# Mutating an antibody Fv against a UBX domain-containing protein

The target is a UBX domain-containing protein.

Target sequence: MPGIFSFGLIYISDPQTSLMIRFPDGNKQQLAVSRKSKLMALVLYVAENGFSNERYELVTNFPRRKLSYMDFELTLEDVGLYPQESVFVQAR

Starting Fv, numbered sequentially along each chain: VH: QVQLQESGPGLVKPSQTLSLTCTVSGGSIISPYYYWSWIRQPPGKGLEWIGVIDLDGDTLYSPSLKSRVSISWDTSKNQFSLKLSSVTPADTAVYYCARVAILPKTAFFDYWGQGTMVTVSS VL: QSALTQPPSVSGTPGQSVTISCAGANNDIELGNFVSWYQQLPGTAPKLMIYKVSIRASGIPDRFSGSKSGNTASLTISGLQAEDEADYYCASLTENNIWVFGTGTKLTVL

Modelled complex:
Amino acid sequence: MPGIFSFGLIYISDPQTSLMIRFPDGNKQQLAVSRKSKLMALVLYVAENGFSNERYELVTNFPRRKLSYMDFELTLEDVGLYPQESVFVQAR
Amino acid sequence: QVQLQESGPGLVKPSQTLSLTCTVSGGSIISPYYYWSWIRQPPGKGLEWIGVIDLDGDTLYSPSLKSRVSISWDTSKNQFSLKLSSVTPADTAVYYCARVAILPKTAFFDYWGQGTMVTVSS
Amino acid sequence: QSALTQPPSVSGTPGQSVTISCAGANNDIELGNFVSWYQQLPGTAPKLMIYKVSIRASGIPDRFSGSKSGNTASLTISGLQAEDEADYYCASLTENNIWVFGTGTKLTVL
């Protein structure tokens, strides 16, 4: 089941994940999206919020992982962004 | 299969800088799925973690060694290196390099070099 | 951040079970999944035995098992064999992404 490629909202019966996206300016957004969403969709969502993949990367805090270098065809579940996770946006 | 091999001088004088290199074969050190670590073991004693470096060159160090340690890399040679400054005889140990596998919900040291003995003595 | 505490030594006879404890691991559900166990035979590098508390590394016999209760992880070796005589270390990743090894346990097979 593909996720909806937009600002992170997927209206399906698939298991969801709760992500806290933390931006470099101190702003944060909480998203509830399908775990089956592709990592690419998250990267594009962040880019549409003004933080392009060319200049910014996505990082988790524990363990510290650089998500923006992984295979973007992996799902959020595949990269462990479930059932809840913080994702930090930082300059490259 | 990934293999790690330590190299460097086996004898270092007090107050000098200990410098070691780990050569990685069978896989690239540029990977978002791994960290690269140094660990040491004084003769007859336990394992002590020194630090890690990731694909971007970002490092984390043991708090007890942070002021004296530097880990760096040379991606063109597929190597990462340890420098430990101002050594004393207490820094005498077998030094290991190791790969840290980073999975979604866990991490561990999956491959280790054979270790190299470094003696700090006049 | 304290080192993880292990008994200095344990012993057993062939065919019996022994358990090696590792105290001080984080009891948080997510952080506590970073416990791993290493066997070090004399004169050799450590070898991964168990990761994520209880998952055996490839090629490790099922007589090696791991568990955790609260802040104490355990490695259990059933059907003890002479070749199991070695030093054993636990390791854990702390909340600051700092690794800590256990103090080490010498296993003697009698």

Every structure and binding effect described here was computed rather than measured, so even the plausible ones remain predictions.

## Trial 1: heavy-chain P32S

Heavy-chain P32S was predicted to bind far more weakly than the starting design, the first incumbent. In CDR-H1, Pro32 had rested against target Tyr69 and Met70, whereas serine reached only Tyr69. Neighboring heavy-chain Tyr33 also lost its hydrogen bond to the target's Asp71 backbone. Proline may have supplied both a nonpolar surface and a firm loop shape.

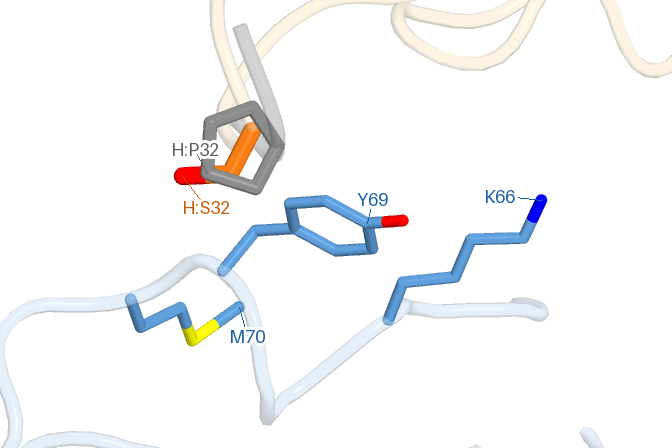
Heavy-chain P32S near target Tyr69 and Met70, with the old side chain in gray, the new one in orange and target residues in blue. The close-ups each come from a single predicted structure, whose polar contacts are dashed; the text goes by what most predictions agree on, which may be fewer bonds.

## Trial 2: heavy-chain L55F

Heavy-chain L55F was expected to hurt binding. Like leucine, phenylalanine lay against target Lys66 and Tyr69 from CDR-H2, but adjacent heavy-chain Asp56 lost both its hydrogen bond and its packing with Tyr69. The larger ring may have crowded its neighbor.

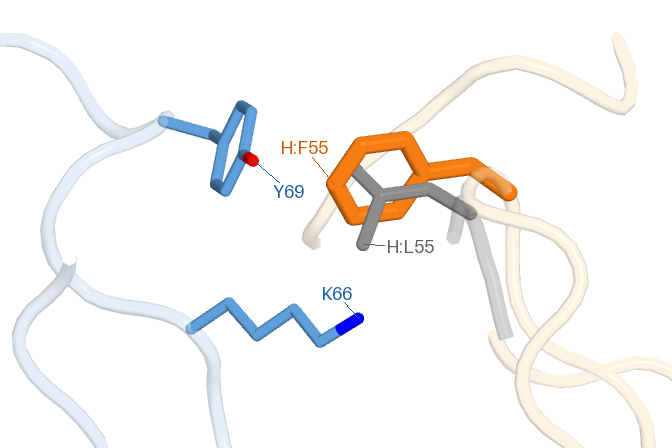
Heavy-chain L55F beside target Lys66 and Tyr69.

## Trial 3: heavy-chain L55N

With heavy-chain L55N, the Fv was predicted to bind more weakly. Polar asparagine only grazed target Lys66 and Tyr69, and a new salt bridge from heavy-chain Asp54 to target Arg64 did not compensate. Together with the phenylalanine result, this suggested that position 55 suited a nonpolar side chain of moderate size.

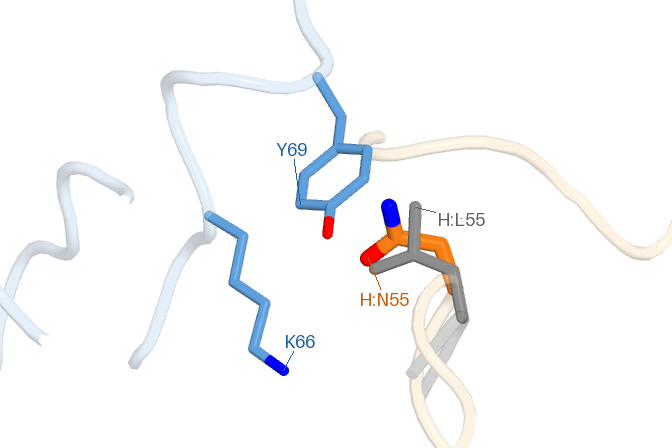
Heavy-chain L55N with target Lys66 and Tyr69.

## Trial 4: heavy-chain D54E

Heavy-chain D54E was predicted to impair binding. The longer acid in CDR-H2 switched its salt bridge from target Lys66 to Arg64. Heavy-chain Lys105 also traded target Tyr82 for a salt bridge with Glu85, and heavy-chain Tyr33 lost its hydrogen bond. Aspartate's shorter reach seemed better matched to Lys66.

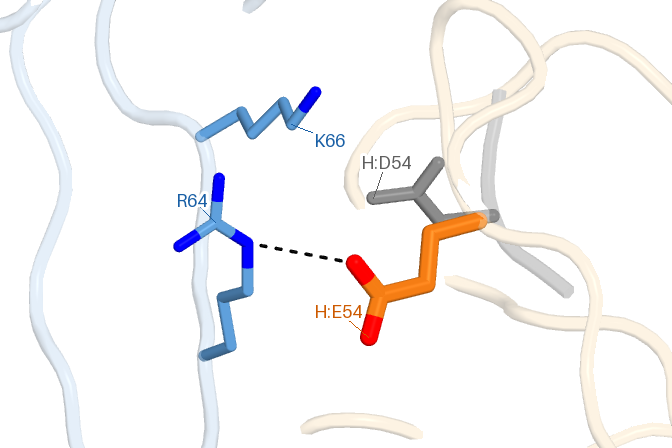
Heavy-chain D54E near target Arg64 and Lys66.

## Trial 5: heavy-chain Y33W

Heavy-chain Y33W left predicted binding about the same. Tryptophan kept the CDR-H1 contact with target Met70 but gave up tyrosine's hydrogen bond to the Asp71 backbone. That bond appeared dispensable, at least with a large aromatic ring covering the methionine.

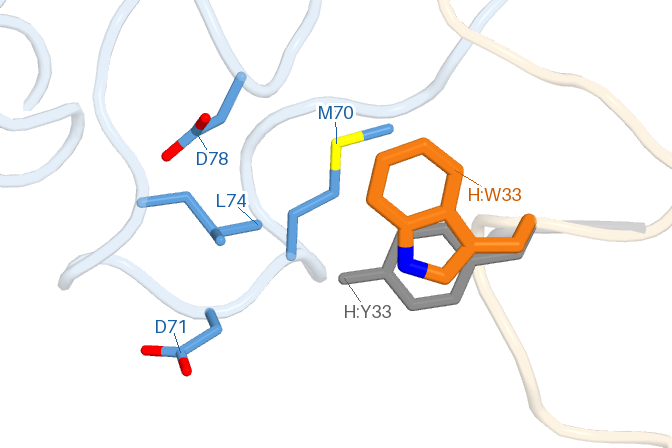
Heavy-chain Y33W with target Met70, Asp71 and Leu74.

## Trial 6: light-chain F34Y

Light-chain F34Y was expected to make little difference to binding. Either ring in CDR-L1 sat against target Phe62 and Pro63, and the added hydroxyl gained no hydrogen bond to the target. Heavy-chain Ile102 lost contact with Pro63, and light-chain Leu31 with Phe62, at no evident net cost.

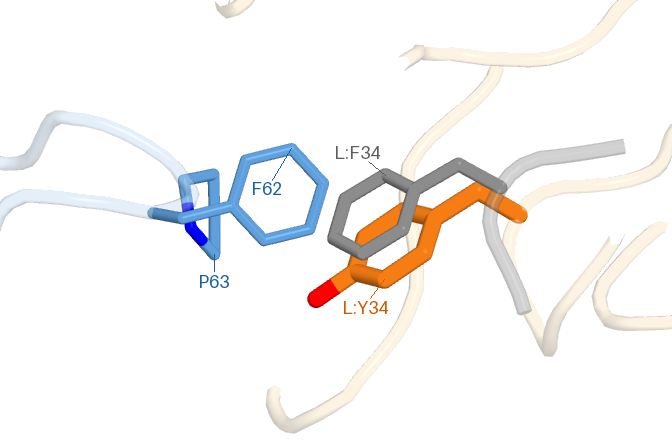
Light-chain F34Y beside target Phe62 and Pro63.

## Trial 7: heavy-chain Y35D + P104L and light-chain E95D

Heavy-chain Y35D + P104L with light-chain E95D was predicted to bind more weakly. Tyr35 in CDR-H1 had hydrogen-bonded to the target's Arg64 backbone, while aspartate made no lasting contact. In CDR-H3, Leu104 kept proline's contact with target Val79 but lost Gly80. Either acid at position 95 in CDR-L3 merely brushed target Phe62. The heavy-chain losses were plausible causes, but their effects could not be separated.

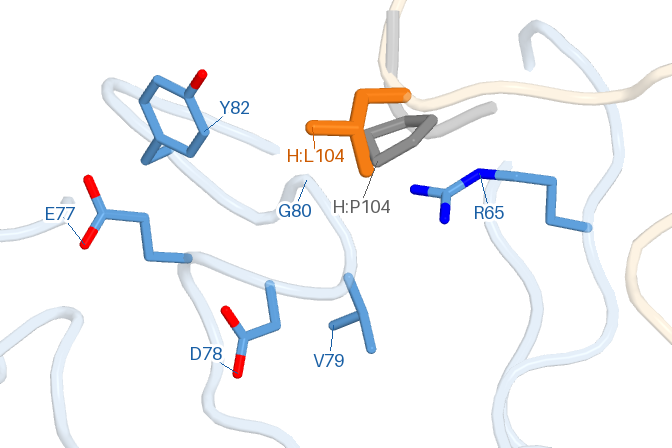
Heavy-chain P104L near target Arg65, Val79 and Gly80.

## Trial 8: heavy-chain P32L + P104M and light-chain L31Y

Heavy-chain P32L + P104M with light-chain L31Y was predicted to impair binding severely. Pro32 had touched target Tyr69 and Met70, Pro104 had touched Val79 and Gly80, and Leu31 had touched Phe62. The mutant could not be placed reliably on the target, so its contacts offered no explanation. Removing two prolines may have loosened the loops, though no single mutation could be blamed.

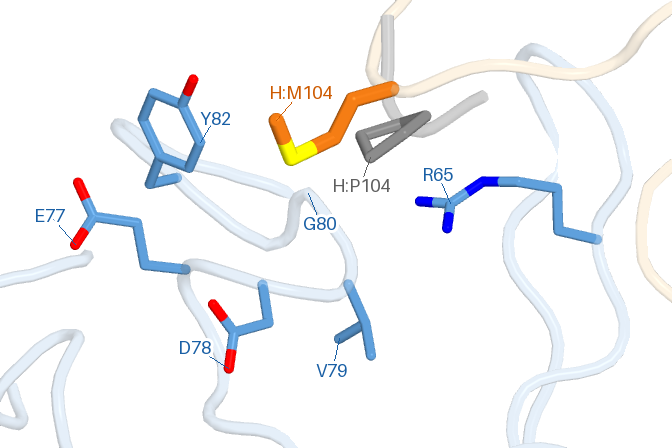
Heavy-chain P104M with target Val79, Gly80 and Tyr82.

## Trial 9: heavy-chain Y35F

Heavy-chain Y35F was expected to hurt binding. Phenylalanine lay against target Arg64 but, lacking the hydroxyl, lost tyrosine's hydrogen bond to its backbone. With no other contact changing, that bond was the likely difference. The aspartate tried earlier had also lost it.

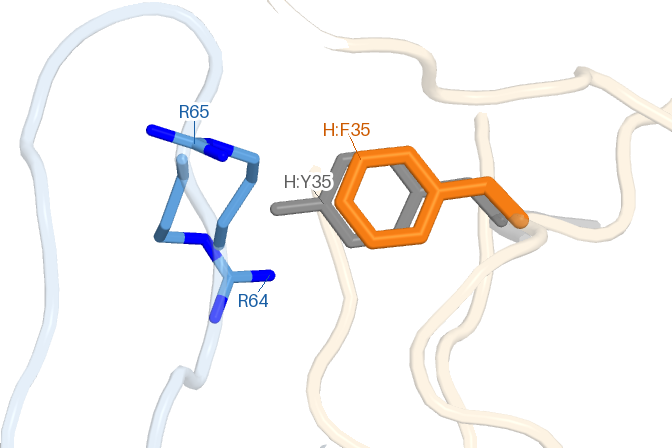
Heavy-chain Y35F beside target Arg64 and Arg65.

## Trial 10: heavy-chain Y33P + I102V and light-chain E30Q

Weaker binding was predicted for heavy-chain Y33P + I102V with light-chain E30Q. Pro33 lost tyrosine's contacts with target Met70 and Asp71. In CDR-H3, Val102 preserved isoleucine's contacts with target Pro63 and Arg65, while position 30 in CDR-L1 had no steady partner before or after. Losing the aromatic ring was a reasonable suspect, though it was not tested alone.

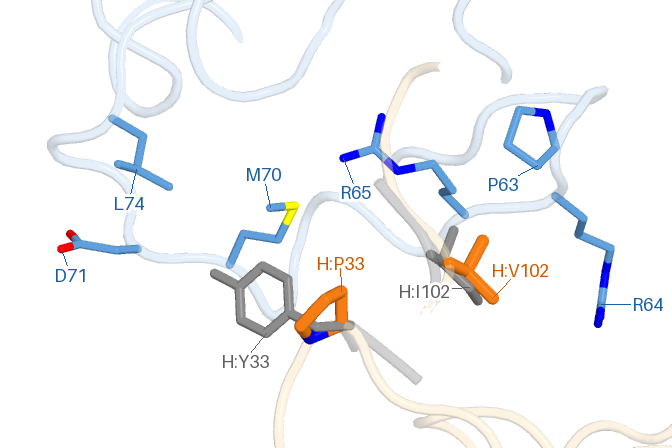
Heavy-chain Y33P + I102V with target Pro63, Arg65, Met70 and Asp71.

## Trial 11: heavy-chain I102L

Heavy-chain I102L was predicted to bind more tightly and became the incumbent. Leucine stayed against target Arg65 but let go of Pro63. Nearby, heavy-chain Lys105 exchanged its hydrogen bond and packing with target Tyr82 for a salt bridge to Glu85. Moving the side chain's branch point may have let CDR-H3 settle more comfortably. The same bridge had appeared with D54E, however, so it did not guarantee a gain.

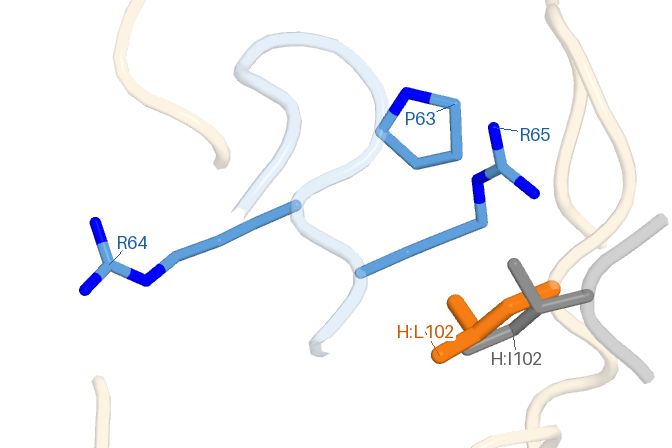
Heavy-chain I102L beside target Pro63, Arg64 and Arg65.

## Trial 12: heavy-chain P32R

Heavy-chain P32R was expected to hurt binding badly relative to the new incumbent. Arginine still touched target Tyr69 and Met70, but heavy-chain Tyr33 lost Met70 and light-chain Leu93 lost target Phe62, while other contacts formed elsewhere. Since serine had also fared poorly, proline's hold on the loop's shape probably mattered beyond the residues it touched.

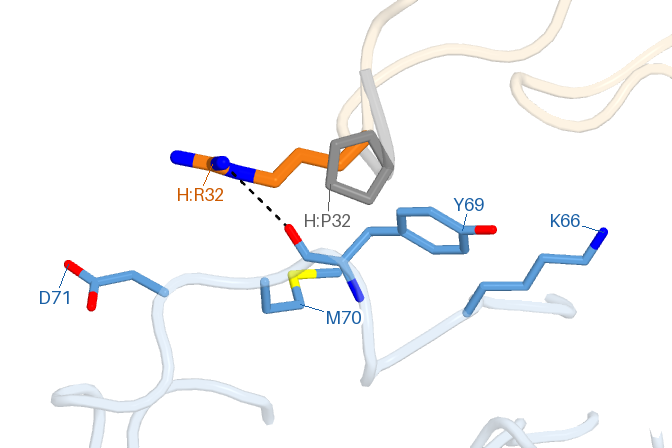
Heavy-chain P32R near target Lys66, Tyr69 and Met70.

## Trial 13: light-chain N97F

Light-chain N97F was predicted to impair binding. From CDR-L3, asparagine had hydrogen-bonded to the backbone of target Asn61. Phenylalanine cannot form that bond with its side chain and leaned on target Phe62 instead. Aromatic packing was apparently a poor trade for the polar contact.

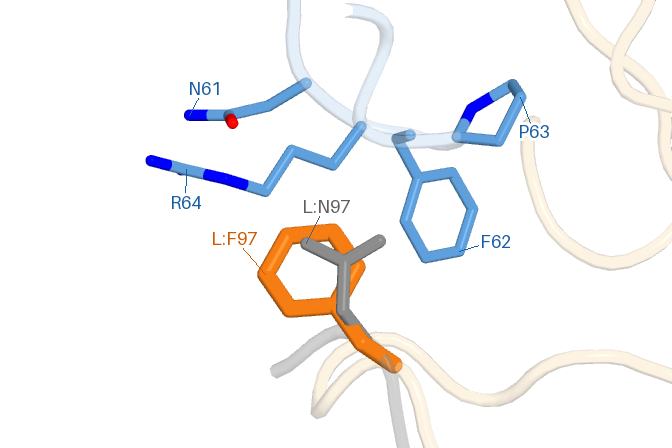
Light-chain N97F with target Asn61 and Phe62.

## Trial 14: heavy-chain D58T

The heavy-chain D58T variant was predicted to bind more weakly. Threonine removed a CDR-H2 negative charge from the vicinity of target Glu57, but reduced the salt bridge with target Lys66 to a hydrogen bond. Heavy-chain Asp56 also lost its hold on target Tyr69. Those losses seemed to outweigh any relief from repulsion.

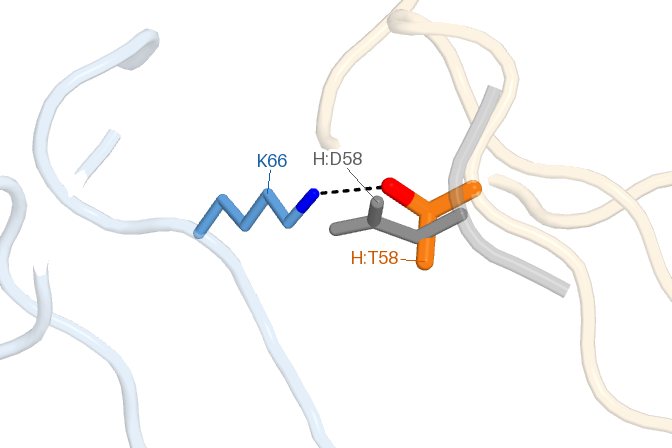
Heavy-chain D58T beside target Lys66.

## Trial 15: heavy-chain D56E

Heavy-chain D56E was predicted to improve binding and was carried forward alongside I102L. Glutamate retained aspartate's salt bridge with target Lys66 and its hydrogen bond and packing with Tyr69, while remaining close to the like-charged target Glu57. It also packed against Lys66. The extra methylene may have provided a snugger fit without sacrificing the polar contacts, unlike the same lengthening at position 54.

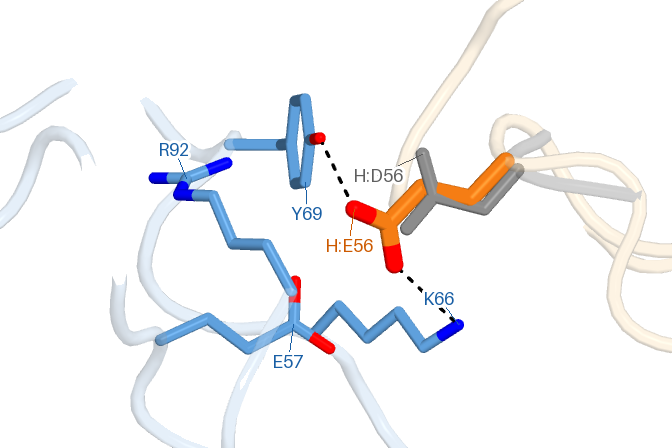
Heavy-chain D56E among target Glu57, Lys66 and Tyr69.

## Trial 16: light-chain A57P

Predicted binding was essentially unchanged by light-chain A57P, so the incumbent stayed. Neither alanine nor proline at this CDR-L2 position made lasting contact with the target, which probably explained the indifference.

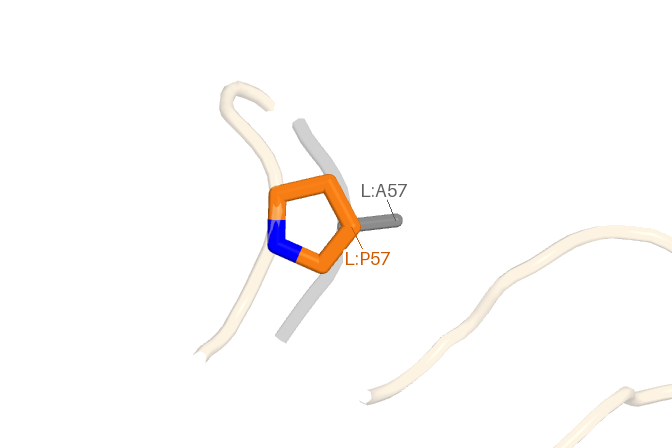
Light-chain A57P, with no target residue close enough to be drawn.

## Trial 17: heavy-chain L60E

Heavy-chain L60E was expected neither to help nor to hurt appreciably, and was not kept. Leucine in CDR-H2 had no steady partner, and glutamate only skimmed target Arg64 without forming a salt bridge. Meanwhile, heavy-chain Tyr35 stopped packing against Arg64, and light-chain Asn97 against target Phe62. Placing opposite charges near each other was apparently not enough.

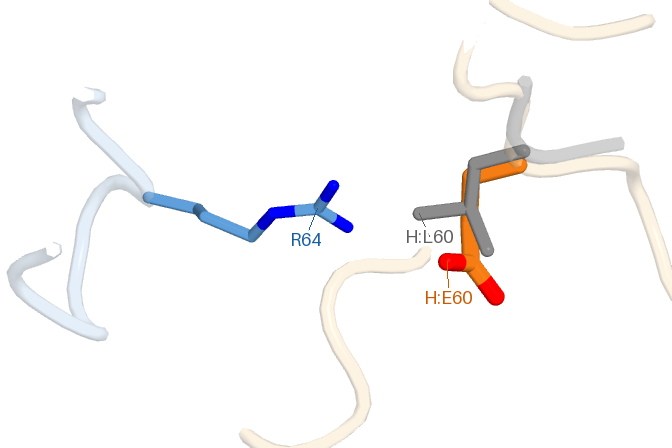
Heavy-chain L60E near target Arg64.

## Trial 18: heavy-chain L60E + A101K and light-chain N97Q

Heavy-chain L60E + A101K with light-chain N97Q was predicted to bind more tightly, and all three mutations were kept. Glu60 again only skimmed target Arg64, and position 101 in CDR-H3 made no steady contact as either alanine or lysine. Gln97 preserved the hydrogen bond to the target's Asn61 backbone but lost asparagine's packing with Phe62, and heavy-chain Ala107 lost contact with target Pro63.

These contacts did not explain the gain. L60E alone had been neutral, which pointed to the other mutations or to the combination, without singling out any one.

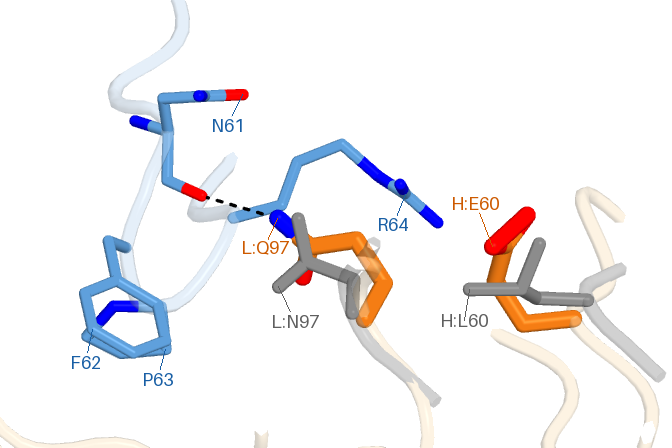
Light-chain N97Q and heavy-chain L60E with target Asn61, Phe62 and Arg64.

## The final design

The best design combined heavy-chain D56E + L60E + A101K + I102L with light-chain N97Q. It was predicted to bind far more tightly than the starting Fv, with a confidently modelled interface.

Final sequence: VH: QVQLQESGPGLVKPSQTLSLTCTVSGGSIISPYYYWSWIRQPPGKGLEWIGVIDLEGDTEYSPSLKSRVSISWDTSKNQFSLKLSSVTPADTAVYYCARVKLLPKTAFFDYWGQGTMVTVSS VL: QSALTQPPSVSGTPGQSVTISCAGANNDIELGNFVSWYQQLPGTAPKLMIYKVSIRASGIPDRFSGSKSGNTASLTISGLQAEDEADYYCASLTENQIWVFGTGTKLTVL

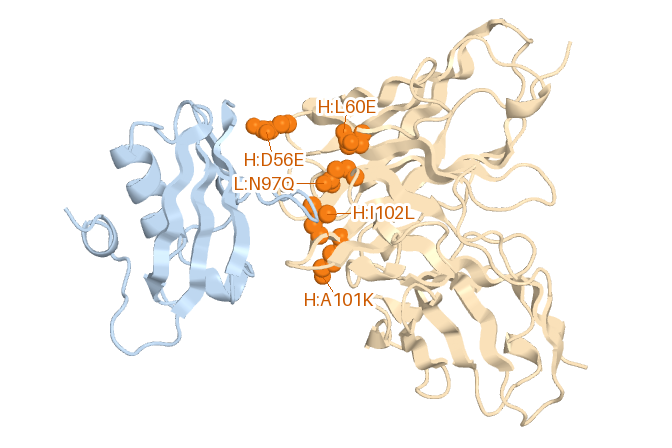
The final complex, with the target in pale blue, the binder in pale orange and side chains that differ from the start as orange spheres.

## What this target wants from a binder

The predictions favored acids around target Lys66: aspartate at heavy-chain 54 and 58, and glutamate at 56, which also hydrogen-bonded to target Tyr69. For the Tyr69 and Met70 surface, they favored proline at heavy-chain 32, an aromatic ring at 33 and leucine at 55.

Along the target loop from Asn61 to Arg65, the preferred partners were heavy-chain Tyr35 for the Arg64 backbone, an amide at light-chain 97 for the Asn61 backbone, and heavy-chain Leu102 against Arg65. Light-chain Phe34 and Leu93 covered target Phe62 and Pro63, with tyrosine about equally acceptable at 34. Heavy-chain Pro104 met target Val79 and Gly80, and heavy-chain Lys105 paired with target Glu85, although neither binder position was varied alone.

Above all, the predictions argued against replacing heavy-chain Pro32. They also disfavored lengthening heavy-chain Asp54, neutralizing Asp58, making Leu55 bulkier or polar, and trading the hydrogen bonds at heavy-chain 35 or light-chain 97 for aromatic packing. The single mutations expected to help both kept the side chain's chemistry and adjusted its shape or reach.